# Nanobody edits against an electron transfer flavoprotein alpha/FixB family protein

Target sequence: MKHILVIAKHNQAEALRVAAGLTLLNDAVRVIVPGPLAQTPAVTEQTEVLDFAEVPCEELADAPAPAAVIATAILESQVLYVI

Starting nanobody sequence: QVQLQESGGGLVQPGGSLRLSCAASGRTFNNYLLGWFRQAPGKGREFVASIRWLSLVTDYTDSVKGRFTISRDNAKNTMYLQMNNLKPEDTATYYCARRRVGRRSRDESDYIHWGQGTQVTVSS

The target was a betaproteobacterial electron transfer flavoprotein subunit alpha/FixB family protein, possibly a single domain of it. The site was largely acidic. Binder CDR3 met the target helix bearing T47, L50 and D51, CDR1 reached target loop residue E54, and CDR2 lay along the target strand containing E58 and E59.

All structures and outcomes came from computational prediction, and none was measured. Numbering is sequential along each chain, not by an antibody scheme, and residues are the binder's unless assigned to the target. Each mutant was built on and compared with the incumbent, the best design up to that point.

## F to H at position 29, W to Y at position 53

F29 had no stable contact, while W53 rested against target R30, P56 and E58. The mutant ranked about level, and the incumbent stayed. H29 grazed the target, and Y53 kept most of the packing and hydrogen-bonded to target R30, suggesting that another aromatic ring could serve here.

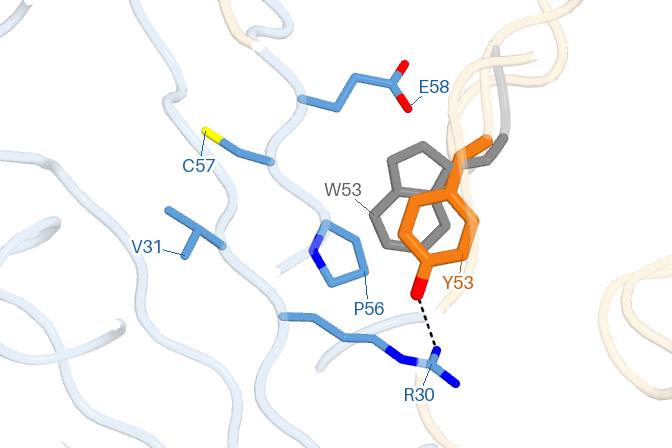
W to Y at position 53, with the old side chain gray, the new one orange, and target residues including R30, P56 and E58 blue. Each close-up shows one of several predicted models, with close polar atoms joined by dashes; the discussion ignores those that don't recur across predictions.

## R to K at position 27, L to K at 54, S to Y at 55

R27 and S55 hydrogen-bonded to target N26 and E58 respectively, and L54 touched target I32, V69 and A73. The combination ranked lower. The pose shifted, K27 lost contact, and Y55 reached target A63, P64 and V69. K54 paired with target E58 but approached target R30, so repulsion may have contributed.

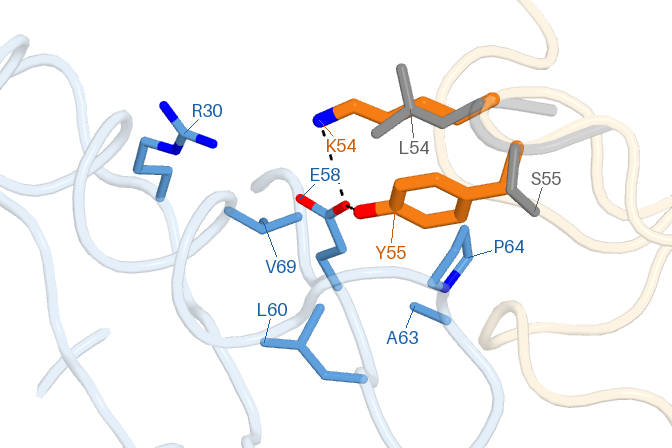
S to Y at position 55 and L to K at 54 near target R30, E58 and P64, with the old binder overlaid on the new pose.

## L to A at position 54, V to I at 101, R to D at 104

L54 lay against target I32, V69 and A73, and V101 against target T47, L50, D51 and C57. R104 formed a salt bridge with target E59. These edits were predicted to improve binding, and all were carried forward. A54 retained only its backbone hydrogen bond to target E58, I101 kept valine's partners, and D104 disengaged. R52 gained a salt bridge to target E58. Better fit may have outweighed the lost contacts, though no edit was isolated.

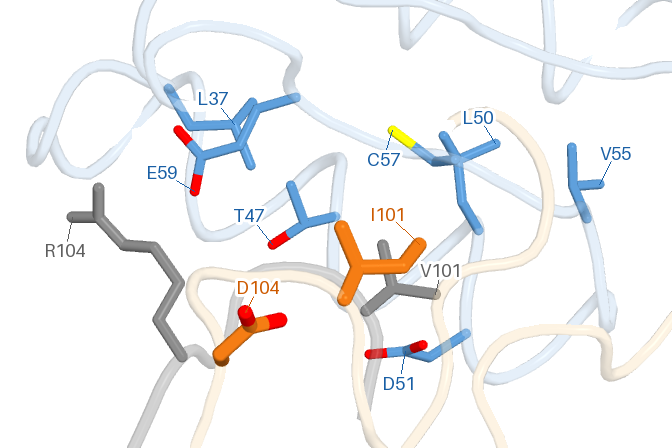
V to I at position 101 and R to D at 104, with target T47, L50, D51 and E59.

## A to M at position 54, G to I at 102

A54 bonded through its backbone to target E58, and G102 skimmed target L37 and E59. This mutant ranked far lower. M54 added packing against target I32 and E58, but R52 lost its salt bridge and W53 its packing with that glutamate. I102 made little contact. Extra bulk may have displaced neighbouring residues.

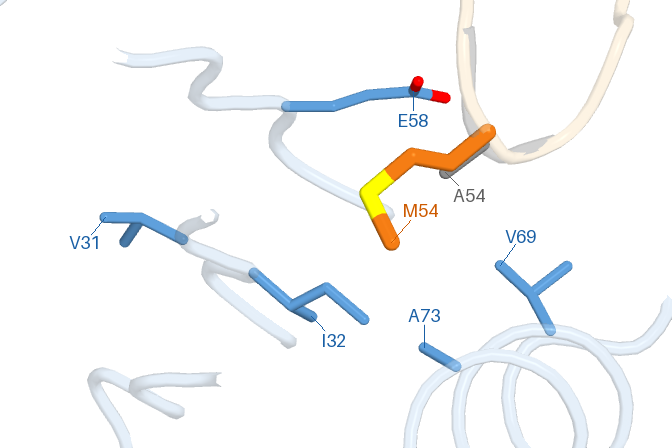
A to M at position 54, with target I32, E58 and V69.

## N to T at position 31, Y to F at 32

N31 brushed target P56, against which Y32 packed. The pair ranked far higher and entered the incumbent. T31 remained peripheral, while F32 lay against both target E54 and P56. Removing the hydroxyl may have seated the ring better, although either edit could have contributed.

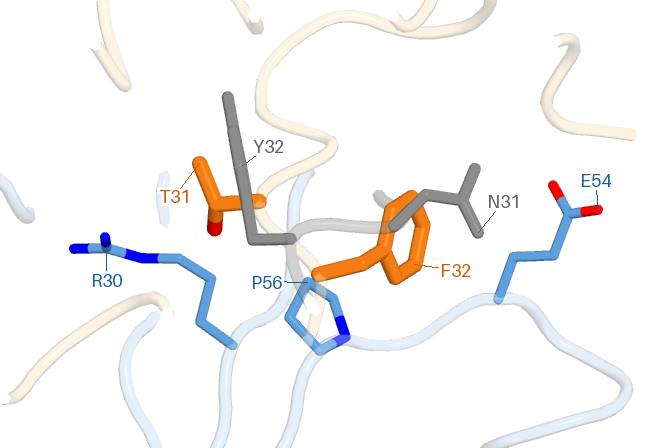
Y to F at position 32 and N to T at 31, with target R30, E54 and P56.

## W to N at position 53

W53 spanned target R30, I32, P56, C57 and E58. Its replacement was predicted to impair binding severely. The binder adopted a different pose, with N53 hydrogen-bonding to target T44, T47 and E48. The broad ring had probably anchored the original arrangement.

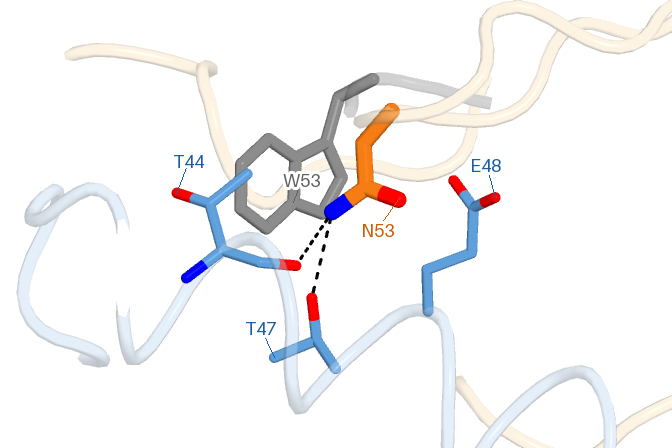
W to N at position 53 near target T44, T47 and E48, with the old binder overlaid on the new pose.

## R to F at position 52, R to Y at 103

Both arginines hydrogen-bonded to target E59, and R52 also leaned on target E58. The result ranked far lower. F52 preserved that packing, but both bonds disappeared and Y103 made no lasting contact. Neutral rings probably suited this acidic stretch less well than positive side chains.

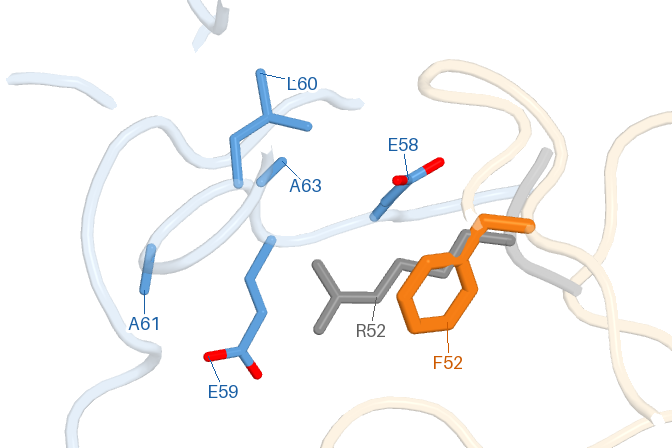
R to F at position 52, with target E58 and E59.

## F to Y at position 32, V to I at 57

F32 contacted target E54 and P56, and V57 contacted target A63 and P64. Together the edits ranked lower. I57 kept the same partners, whereas Y32 lost target P56, again consistent with a preference for phenylalanine without proving it.

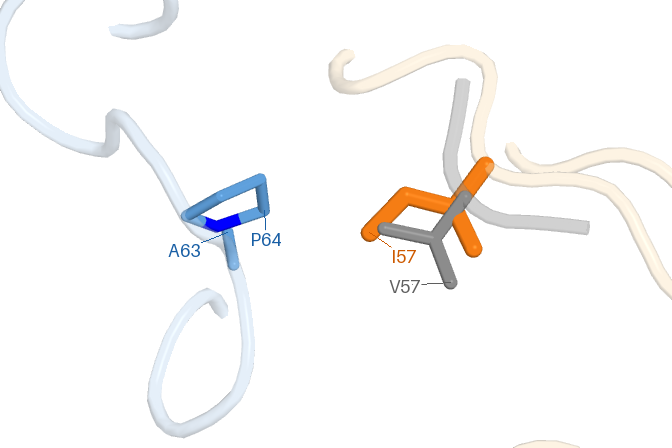
V to I at position 57, with target A63 and P64.

## A to L at position 54

A54 offered only its backbone bond to target E58. Restoring leucine was predicted to impair binding sharply. L54 reached target I32 and V69, but W53 lost target I32 and R103 its bond to target E59. The larger side chain apparently competed with W53 for space.

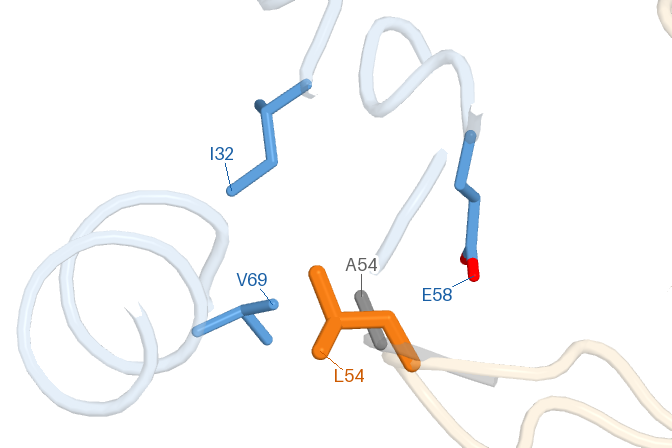
A to L at position 54, with target I32, E58 and V69.

## R to G at position 52, G to P at 102

R52 engaged target E58 and E59, while G102 lightly touched target L37 and E59. The mutant ranked far below the incumbent. P102 packed against target L37, but G52 scarcely reached the strand, and positions 52 and 103 lost their bonds to target E59. Both the missing arginine and a stiffer CDR3 were plausible causes.

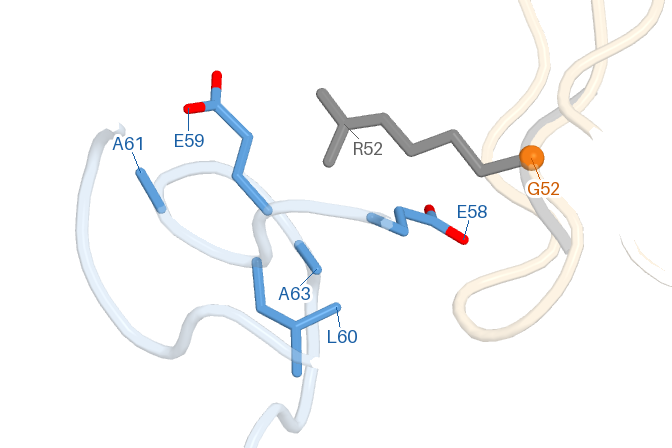
R to G at position 52, with target E58 and E59.

## T to Q at position 31, W to Y at 53, G to F at 102

T31 and G102 made marginal contacts, whereas W53 covered target R30, I32 and P56 through E58. The edits were predicted to impair binding greatly. Y53 packed only against target R30, Q31 stayed marginal, and F102 found no partner. Reduced coverage may have mattered, but tyrosine had been tolerated in an earlier background, so it could not be blamed alone.

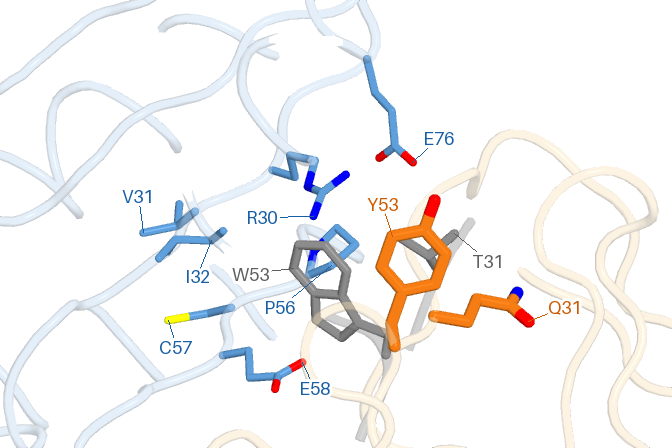
W to Y at position 53 and T to Q at 31, with target R30, I32, P56 and E58.

## A to L at position 54, I to P at 101

A54 bonded to target E58. I101 sat against target T47, L50, D51 and C57, with a backbone hydrogen bond to the aspartate. This pair ranked far lower. L54 again reached target I32 as W53 lost it. P101, lacking an amide hydrogen, lost the backbone bond along with target T47 and L50. Leucine alone had already been costly, leaving proline's share uncertain.

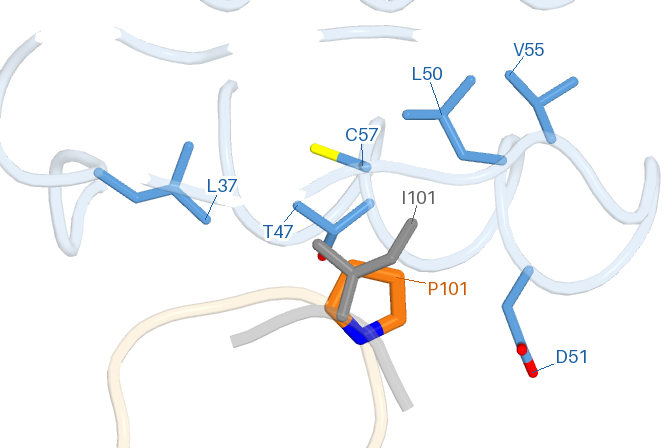
I to P at position 101, with target T47, L50, D51 and C57.

## L to E at position 33, W to M at 53

L33 touched target E58, part of the patch covered by W53. A far lower ranking followed. E33 put negative charge beside that glutamate, and M53 missed target R30 and I32. Repulsion and reduced coverage probably combined.

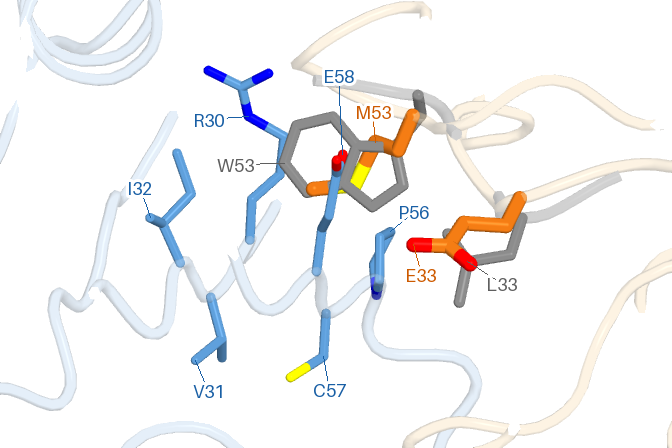
W to M at position 53 and L to E at 33, with target R30, P56 and E58.

## R to N at position 27

R27 had no persistent contact in the incumbent. The mutant ranked higher, and the edit was kept. N27 only brushed target M1, H3 and A28, but F29 gained packing against target I4 and V29 and a backbone bond to target R30. The benefit seemed indirect, with CDR1 settling closer despite some lost contacts elsewhere.

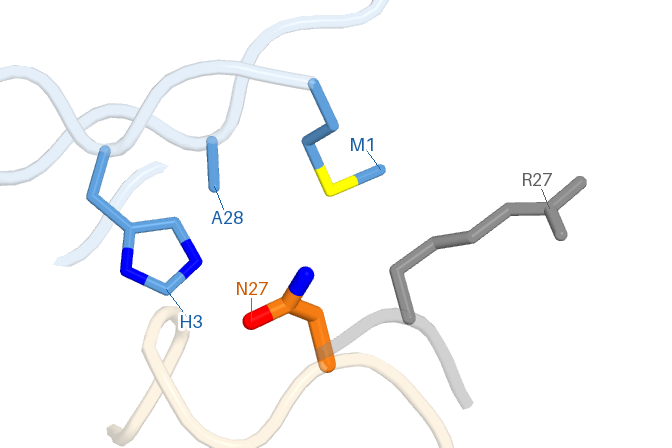
R to N at position 27, with target M1, H3 and A28.

## F to L at position 29

F29 now nestled against target H3, I4, A28, V29 and R30. Leucine was predicted to impair binding. L29 held no stable contact, suggesting that hydrophobicity without a flat ring was insufficient.

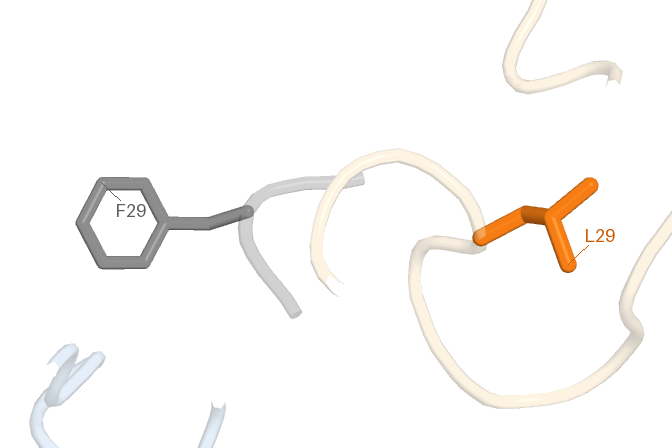
F to L at position 29, with the old binder overlaid on the new pose and no target residue near enough to draw.

## F to Y at position 29

Besides covering that patch, F29 formed a backbone bond to target R30. Tyrosine ranked far lower. Y29 kept the packing but traded this bond for one to the backbone of target I4, while R52 lost its bond to target E59. Accommodating the hydroxyl may have strained the wider interface.

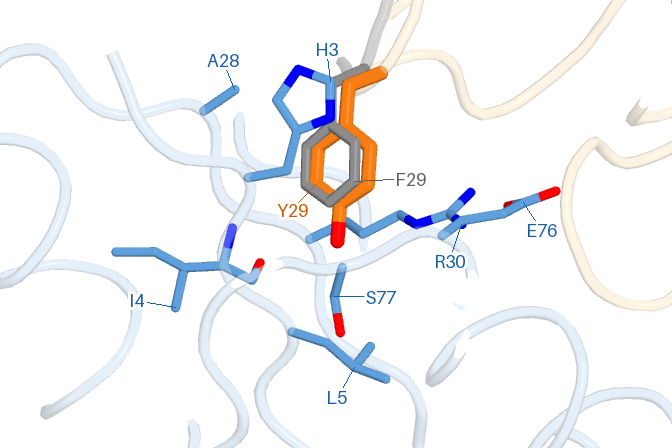
F to Y at position 29, with target H3, I4, A28 and R30.

## I to Y at position 101

I101 occupied the space bounded by target T47, L50, D51 and C57. The edit was predicted to impair binding substantially. Y101 touched only target E54, and I112 lost target D51. The ring was probably too large for this recess.

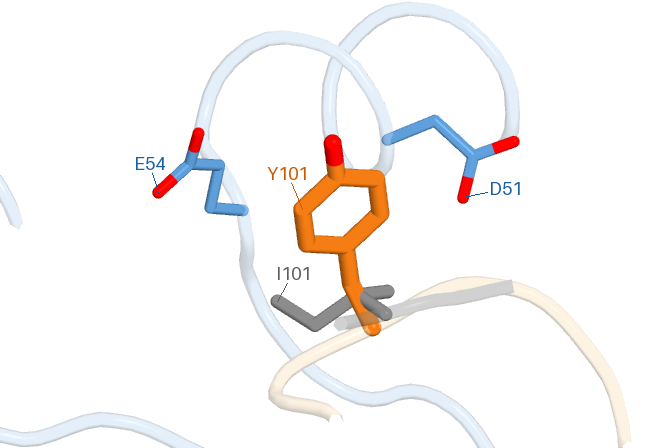
I to Y at position 101 near target D51 and E54, with the old binder overlaid on the new pose.

## F to V at position 29

F29 bridged the target strands carrying H3 and V29. With valine, the design ranked far lower. The new side chain disengaged, and W53 lost packing against target C57 and E58. Valine was probably too short to hold CDR1 in place.

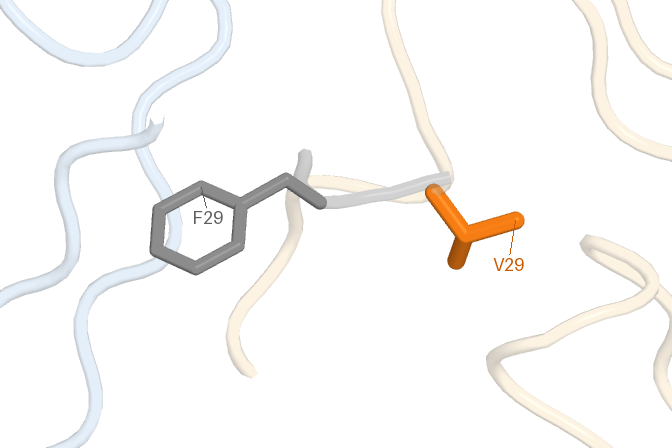
F to V at position 29, with the old binder overlaid on the new pose and no target residue within drawing range.

## F to L at position 29, N to R at 30, I to E at 101

F29 covered the patch around target A28, N30 contacted target V29 and P56, and I101 lay against the target helix. The combination ranked far lower. L29 disengaged, binder R30 merely grazed target H3, and E101 hydrogen-bonded to the backbone of target C57 but sat near target D51. Lost packing and like-charge repulsion probably both contributed.

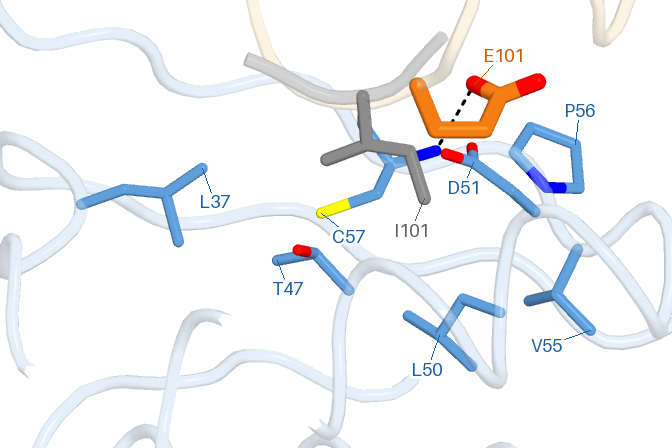
I to E at position 101, with target D51, P56 and C57.

## The best design and what the predictions favor

Best sequence: QVQLQESGGGLVQPGGSLRLSCAASGNTFNTFLLGWFRQAPGKGREFVASIRWASLVTDYTDSVKGRFTISRDNAKNTMYLQMNNLKPEDTATYYCARRRIGRDSRDESDYIHWGQGTQVTVSS

This design carried R to N at position 27, N to T at 31, Y to F at 32, L to A at 54, V to I at 101 and R to D at 104. It ranked far higher than the start, with a confidently predicted interface.

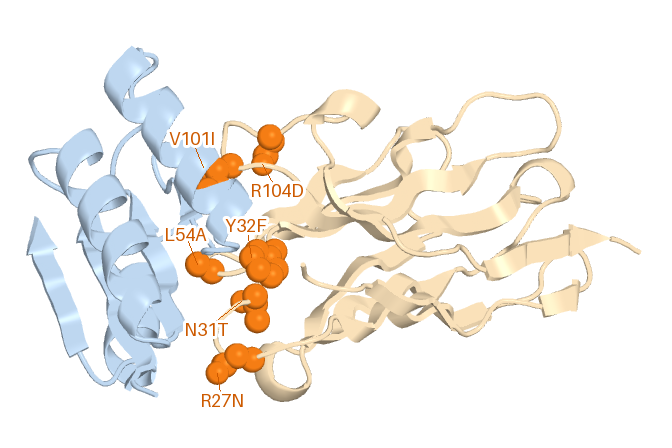
The final complex, with the target pale blue, the binder pale orange, and side chains that differ from the start as orange spheres.

The predictions favored closely fitted hydrophobic side chains: phenylalanine at 29 across the strands around target H3 and V29, tryptophan at 53 over target R30 and P56 through E58, and a branched aliphatic residue at 101 beside target L50. Phenylalanine at 32, against target P56, was supported only by paired edits. Alanine was preferred at 54, where the backbone bonded to target E58, and asparagine outranked arginine at 27. R52 beside target E58 and E59, and R98 paired with target D51, complemented the acidic surface.

The predictions argued against bulk at 54, aliphatic or hydroxylated replacements once F29 was seated, nonaromatic residues at 53 and a large ring at 101. Combined edits also cautioned against removing R52 or placing acidic side chains beside target D51 or E58.